# Mutating a nanobody against a MAGE domain-containing protein

The surface this nanobody covers is a mostly helical patch on a MAGE domain-containing protein from Rhabditida. Its middle is hydrophobic, and both acidic and basic side chains line its edges.

Target sequence: MKFRFVGGMPCPDWILAEIAEFSKITAIKFKIWCSVVVDHIKLDDRQWGEEHMKRLNPDGNFEEKVMKGMIAALVFIFEKSAKSRCSAEDLEKEMQQLGLPSGAKGPLYL

Starting nanobody: EVQLQASGGGFVQPGGSLRLSCAASGSTSSISIIGWFRQAPGKEREFVSAIDTGGSDDSYYADSVKGRFTISRDNSKNTVYLQMNSLRAEDTATYYCAPPWALFRRNADKYWGQGTQVTVSS

Folding the sequences together gives this model.
Amino acid sequence: MKFRFVGGMPCPDWILAEIAEFSKITAIKFKIWCSVVVDHIKLDDRQWGEEHMKRLNPDGNFEEKVMKGMIAALVFIFEKSAKSRCSAEDLEKEMQQLGLPSGAKGPLYL
Amino acid sequence: EVQLQASGGGFVQPGGSLRLSCAASGSTSSISIIGWFRQAPGKEREFVSAIDTGGSDDSYYADSVKGRFTISRDNSKNTVYLQMNSLRAEDTATYYCAPPWALFRRNADKYWGQGTQVTVSS
Repeated sequence: MKFRFVGGMPCPDWILAEIAEFSKITAIKFKIWCSVVVDHIKLDDRQWGEEHMKRLNPDGNFEEKVMKGMIAALVFIFEKSAKSRCSAEDLEKEMQQLGLPSGAKGPLYL
Repeated sequence: EVQLQASGGGFVQPGGSLRLSCAASGSTSSISIIGWFRQAPGKEREFVSAIDTGGSDDSYYADSVKGRFTISRDNSKNTVYLQMNSLRAEDTATYYCAPPWALFRRNADKYWGQGTQVTVSS
């Protein structure tokens, strides 16, 4: 299956693996993660410290290593979507097709 | 950039109620989540509640306020509300509304503004 957010290519296997981790959180928590990641990308801030991890994971459900992979997947998705000129609407549809919780509406891309 | 203004604080006895308002202006289409946060003197700013303003109205609450506080919004006014019932002394704090990423920015005090004071006391 081909996706617009990656320029009409199949979704990378490592992204599919990370998407499975996001199925463990509610849609509003997923949107919060997306909002934070998009803000960091816009500020060109790629450093994710221990406090960021704690604030994104208040229930302690994920190990730090797992969270770093999840964050890296979101960074990839948003940056690749921007480079591919994927609309916010198409990105939301494709994220839902991949099994993510209903995504954040609005600025889902750079 | 979006601008968020919190208001509606005051003095109330334990067990009382207050309703806070968060008025949004500016680039409101860039915001899909609005949160309430609070900070008591000498303590760190903590999360209170959040609402999805992008269509679903899903809400999320810190355990300490669940069942007592209700977050909601008015689509026609770009306004989010926090209804606070069964107030306790430990709810005393300055309350702020902000997007979730505000906790992750440097110079957060400048961004958060003055907030609105809630005081729960006999």

Residues are numbered sequentially along each chain, without an antibody numbering scheme. All structures and binding effects here come from computation, not measurement.

At the start, binder residues I33, D58, Y60 and P100 cover the target's I28 and I32 between them, while binder D52 forms a salt bridge with target K31. CDR3 residues W101, L103, F104 and R105 reach across to the target's V36, D39 and R55. Each mutant is built on, and compared with, the current lead, meaning the best design so far.

## I33L/D58K

After I33L/D58K, the predicted affinity for the target is much lower. In the current lead, I33 of CDR1 rests against target K31 and I32, and D58 of CDR2 against target I28. The mutant cannot be placed reliably on the target. Leucine's different branching may fit poorly, or the added lysine may be repelled by the target's nearby lysines, but the two effects cannot be separated.

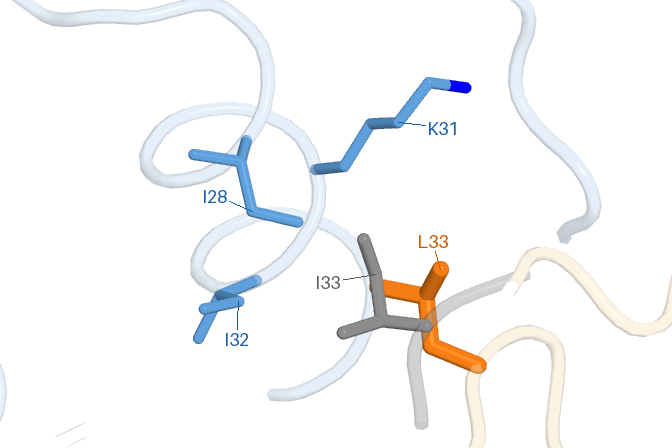
I33L, with the old side chain in gray, the new one in orange, and target I28, K31 and I32 in blue. Each close-up shows one of several predicted models, with close polar atoms joined by dashes; the text follows the consensus of the predictions, so the two can differ.

## S59P/F104L

In silico, the S59P/F104L mutant's affinity improves over the current lead. In CDR3, leucine keeps phenylalanine's contacts with target V36, H52 and R55, trades H40 and L56 for W48, and adds a backbone hydrogen bond to R55. In CDR2, proline only grazes target I28, as serine did, but nearby binder D57 now meets target A27 and forms a salt bridge with K31.

A better fit at 104 or a stiffer CDR2 could be responsible. Both mutations are carried forward.

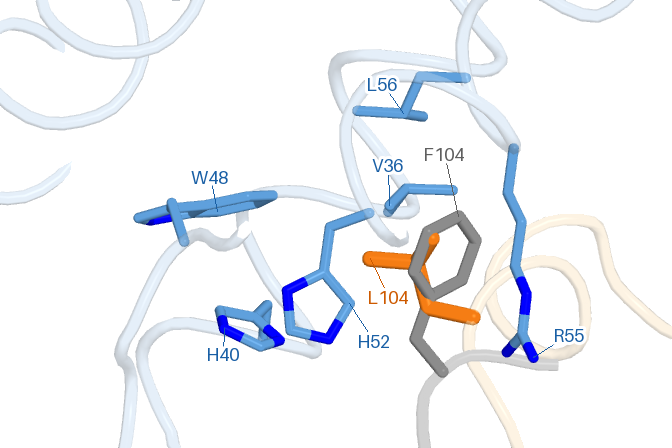
F104L among target V36, H40, W48, H52, R55 and L56.

## D57P

D57P is a large predicted loss for binding. It removes the aspartate that touches target A27 and pairs with K31, and no dependable binding mode emerges. Proline also restricts the backbone and lacks an amide hydrogen, so the cause could be a distorted CDR2 rather than the missing charge.

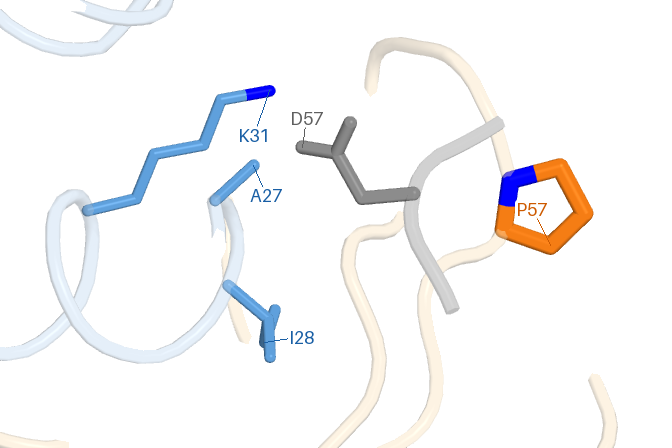
D57P laid onto the current lead's pose, beside target A27, I28 and K31.

## L103R

Note that L103R is expected to weaken the complex greatly. The binder's leucine lies against target R55 and L56, whereas the arginine mutant finds no convincing position. A likely reason is that it brings a positive charge up against the positive R55.

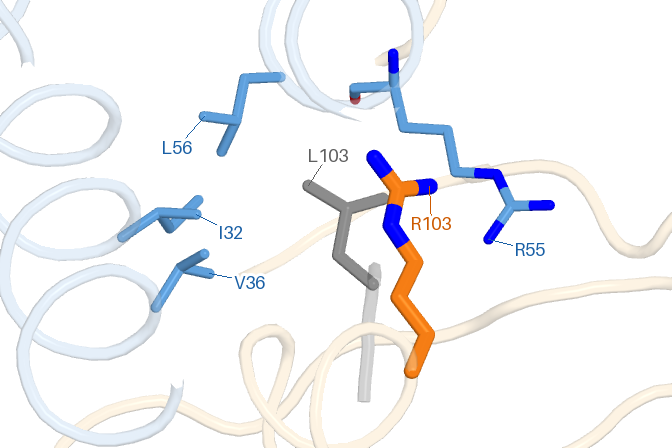
L103R laid onto the current lead's pose, with target I32, V36, R55 and L56.

## L103Y

The way I read the prediction, L103Y is a loss for binding. Tyrosine still leans on target R55 and gains a backbone hydrogen bond to it, but gives up L56. Next door, binder L104 loses target W48. The ring may be bulky enough to nudge CDR3 out of place, at a cost that new contacts elsewhere in the loop do not repay.

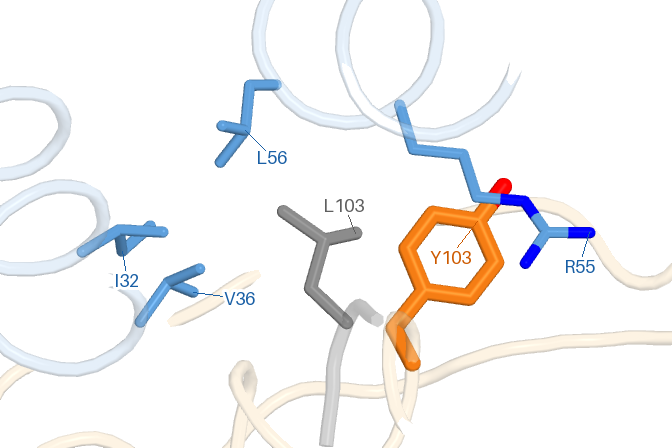
L103Y near target I32, V36, R55 and L56.

## D57K/D58L

In the D57K/D58L mutant, predicted recognition of the target is far poorer. Beforehand, binder D57 pairs with target K31 and binder D58 just brushes target I28; afterwards the complex is too uncertain to describe. Removing two negative charges and adding a positive one plausibly turns attraction to K31 into repulsion, though neither mutation can be blamed alone.

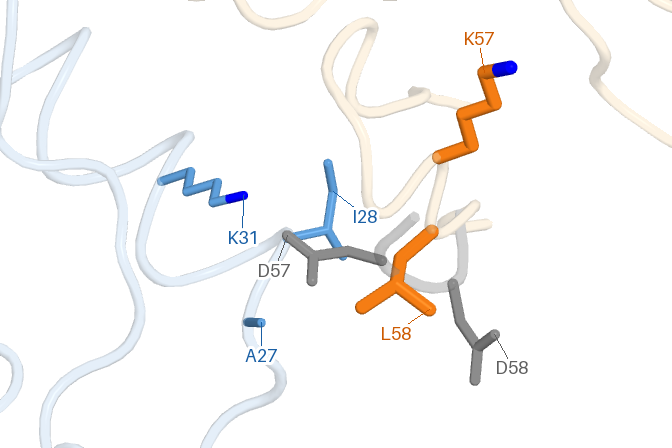
D57K/D58L superimposed on the current lead's pose, with target A27, I28 and K31.

## L104Y

After L104Y, the computed affinity is lower. Tyrosine retains target V36, H52 and R55, exchanges W48 for L56, and makes hydrogen bonds involving backbone atoms with H40, H52, R55 and L56. Extra hydrogen bonds need not help, because polar groups must shed water to form them. This site appears to suit the smaller, nonpolar leucine better.

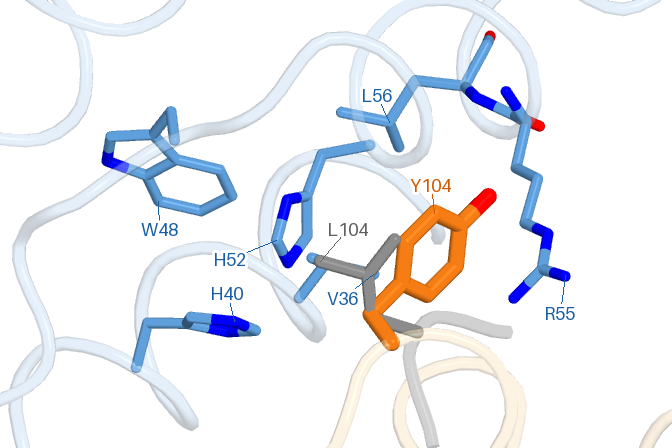
L104Y among target V36, H40, W48, H52, R55 and L56.

## I33F

In silico, the I33F mutant's affinity declines sharply relative to the current lead. Isoleucine sits against target K31 and I32, and with phenylalanine the binder's placement becomes unreliable. The ring may be too large. The earlier mutant containing I33L also fared badly, hinting that shape matters here, although it carried a second mutation.

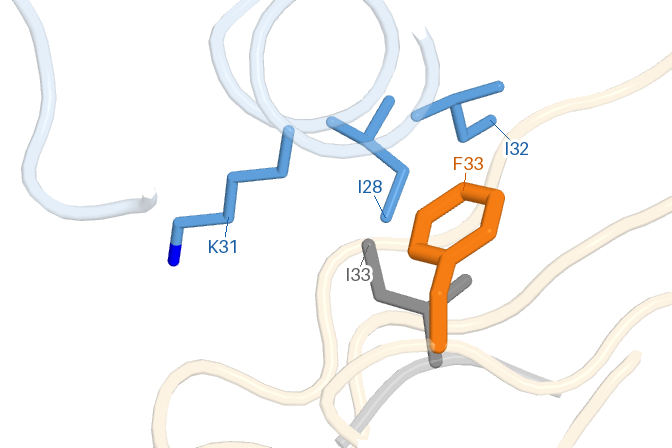
I33F laid onto the current lead's pose, next to target I28, K31 and I32.

## I51T

I51T is a large loss for modelled binding. This CDR2 residue only skims target I28 in either form. Elsewhere, binder P100 loses target S35 and binder L103 loses target L56, while binder Y60 gains target P58. These modest changes do not explain so large a drop; isoleucine may be supporting the nanobody's own structure.

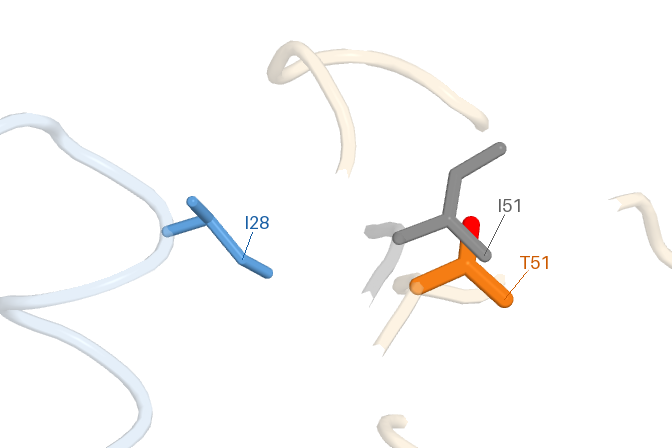
I51T with target I28.

## P59G

P59G is expected to weaken the complex severely. Proline has only a glancing contact with target I28, yet the glycine mutant yields no trustworthy complex. Glycine gives the backbone the most freedom and proline the least, so the result suggests that CDR2 benefits from being held in shape.

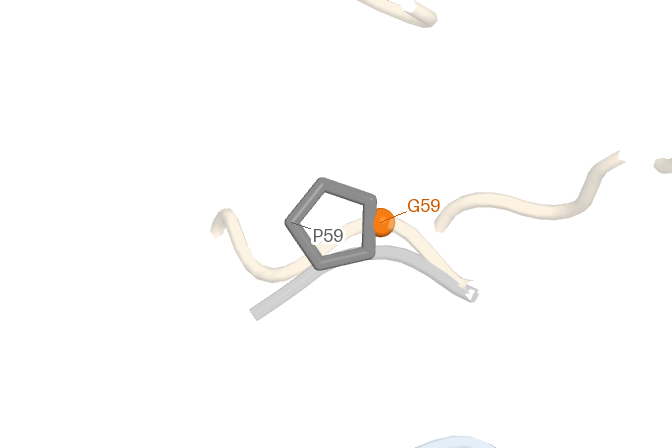
P59G, with no target residue close enough to be drawn.

## L103D

As I see it, L103D is a predicted gain for binding. Leucine's packing against target R55 and L56 gives way to a salt bridge with R55. The binder's framework also engages further, F47 with target R55 and Y60 with target P58, although some packing is lost, including that of binder L104 on target W48.

Complementing the arginine's charge seems more useful than lying against it, which fits the L103R result. L103D joins the current lead.

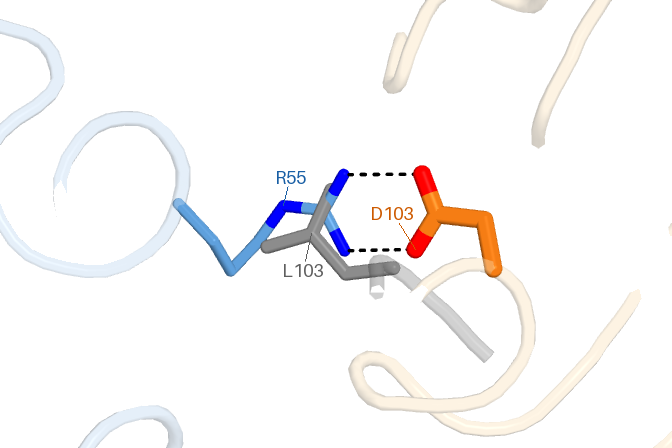
L103D beside target R55, with the old binder laid onto the new pose.

## R105N

In the R105N mutant, modelled recognition of the target is better. At this CDR3 position, arginine's salt bridge with target D39 becomes a hydrogen bond, and asparagine also rests against target L43. A short side chain has less freedom to lose on binding, which may help offset the missing charge pair. R105N is carried forward.

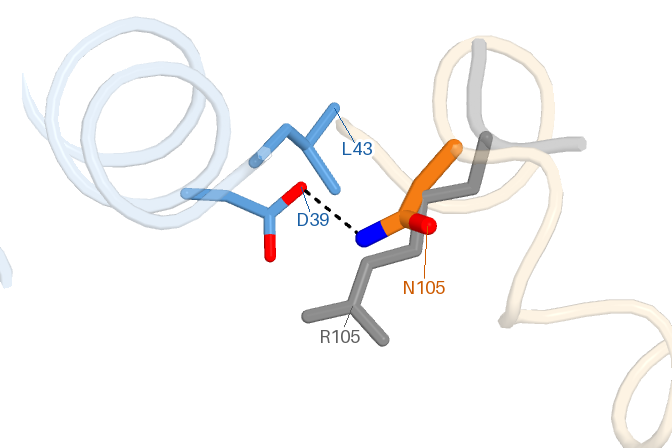
R105N with target D39 and L43.

## N105P

After N105P, the predicted affinity is lower. Proline leaves target D39 and L43 and lies against E51 and H52 instead, while binder L104 loses target R55. Proline cannot donate the hydrogen bond that asparagine offers, and its ring probably redirects the loop.

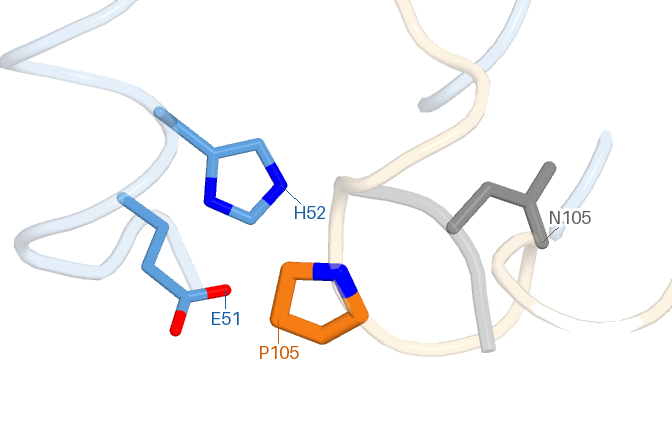
N105P near target E51 and H52, with the old binder laid onto the new pose.

## P100S/W101H

In silico, the P100S/W101H mutant's affinity falls far below that of the current lead. Serine preserves proline's contact with target I32 and its backbone hydrogen bond to R55. Histidine, like tryptophan, covers target S35, V36 and D39, but hydrogen-bonds to D39 in place of S35.

Further off, binder F47 and Y60 lose target I32, and binder N105 loses target L43. A looser backbone, a smaller ring or both may leave the hydrophobic middle less well covered.

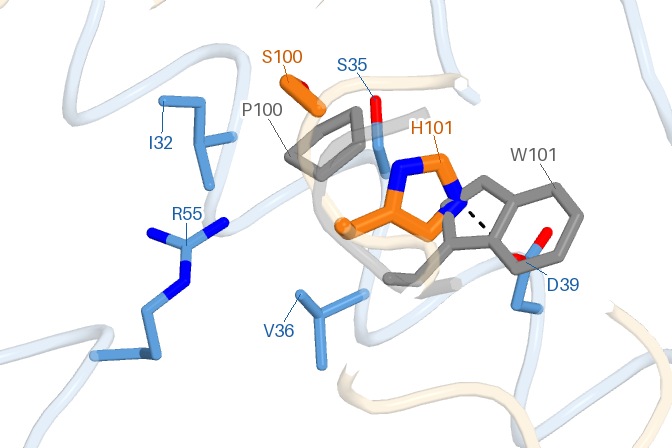
P100S/W101H with target I32, S35, V36, D39 and R55.

## D103E

D103E is a large predicted loss for binding. Glutamate keeps the salt bridge with target R55, but its extra methylene brings the charge close to target E51. Binder Y60 also loses target I32. Repulsion between the acids is a plausible cause, and a reminder that even a conservative mutation moves a charge.

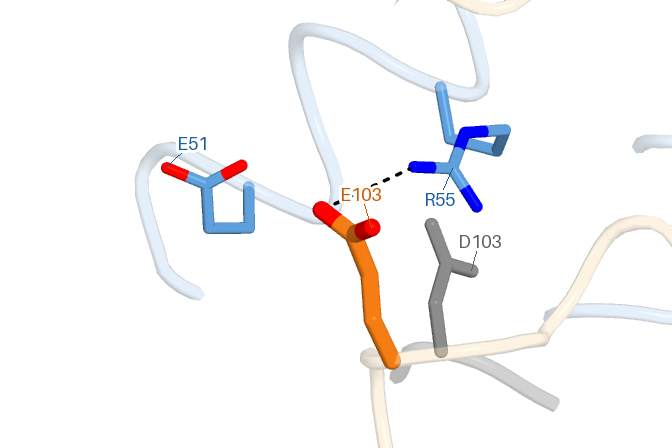
D103E with target E51 and R55.

## L104D

Note that L104D is expected to leave the complex much weaker. In the current lead, leucine nestles against target V36, E51, H52 and R55. Aspartate loses this packing and puts a negative charge near E51. The binder shifts, and its W101 no longer hydrogen-bonds to target S35. An acid suits position 103, but its neighbour apparently needs to be hydrophobic.

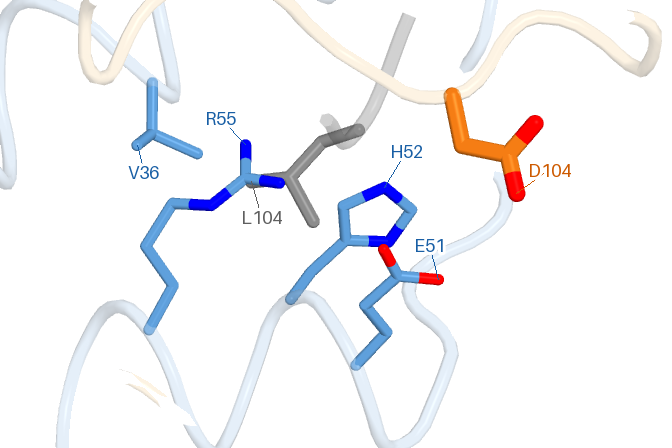
L104D with target V36, E51, H52 and R55.

## G54L

The way I see it, G54L is a non-event for predicted binding. This CDR2 glycine has no consistent contact with the target, and leucine only just reaches target K105. The added side chain presumably buries too little surface to matter, and the current lead keeps glycine.

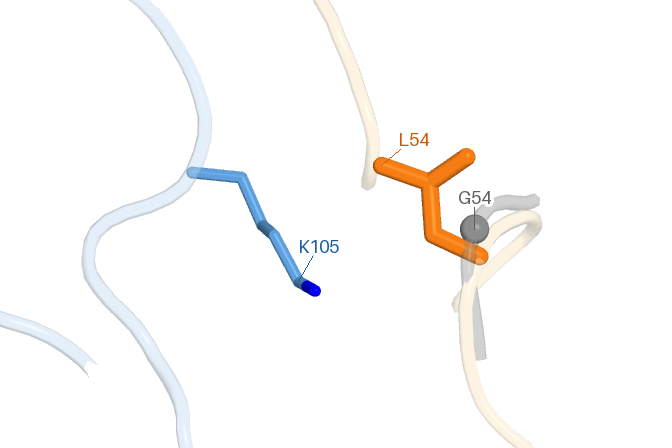
G54L with target K105.

## D103Q

In the D103Q mutant, computed recognition of the target is far poorer. Neutral glutamine cannot keep the salt bridge and makes only faint contact with target E51 and R55. Binder D52 also stops packing against target K31, and binder Y60 against target I32. Together with D103E, this suggests that aspartate's charge and short reach both count.

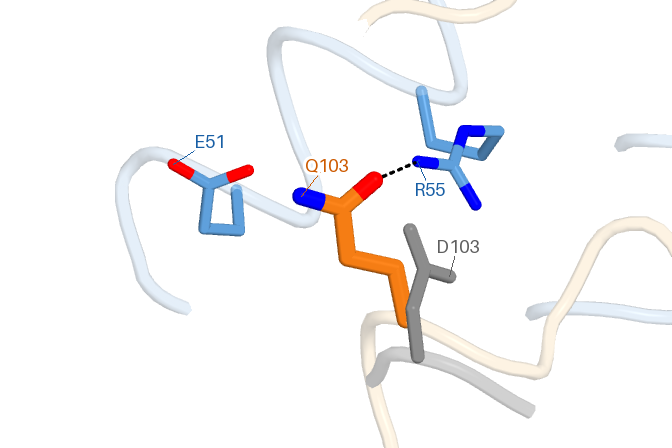
D103Q with target E51 and R55.

## D57S

After D57S, the predicted affinity is about the same. Serine gives up the salt bridge with target K31, stays against A27 and adds I28. The bridge therefore looks dispensable, perhaps because binder D52 also pairs with K31. This supports backbone distortion as the explanation for D57P. The current lead keeps aspartate.

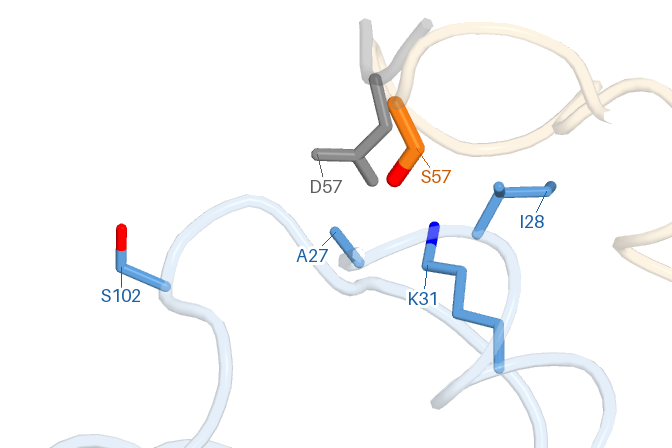
D57S with target A27, I28, K31 and S102.

## The final design: S59P/L103D/F104L/R105N

The best design overall carries S59P/L103D/F104L/R105N. Its predicted binding is far better than that of the starting nanobody, and its interface is modelled with confidence.

Final sequence: EVQLQASGGGFVQPGGSLRLSCAASGSTSSISIIGWFRQAPGKEREFVSAIDTGGSDDPYYADSVKGRFTISRDNSKNTVYLQMNSLRAEDTATYYCAPPWADLNRNADKYWGQGTQVTVSS

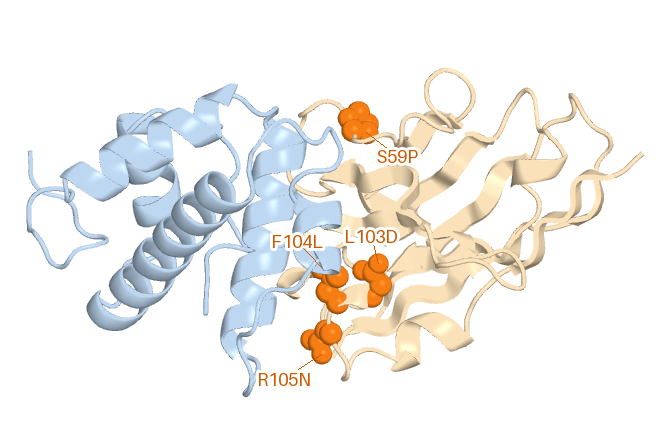
The whole final complex, with the target in pale blue, the binder in pale orange, and side chains that differ from the start as orange spheres.

## What this target wants from a binder

The predictions favor hydrophobic cover over the target's I28, I32 and V36, with closely fitted polar partners around it. CDR3 supplies much of this. Binder P100 and W101 lie along the target helix from I32 to D39, and replacing them together is costly. Position 103 does best with a short acid facing target R55, position 104 with a medium-sized aliphatic side chain against target V36 and H52, and position 105 with a compact hydrogen-bond donor for target D39.

Outside CDR3, the framework aromatics F47 and Y60 cover target I32, while binder I33 and D52 meet target K31. The predictions favor keeping the binder's I33, I51 and P59, even though the last two hardly touch the target. Binder position 57 accepts aspartate or serine, and position 54 glycine or leucine.

On the binder, the predictions argue against a positive, aromatic or longer polar side chain at 103, an acid or tyrosine at 104, and phenylalanine at 33. They also disfavor making the 57–58 stretch positive, and mutations likely to disturb loop shape: proline at 57 or 105, and glycine at 59.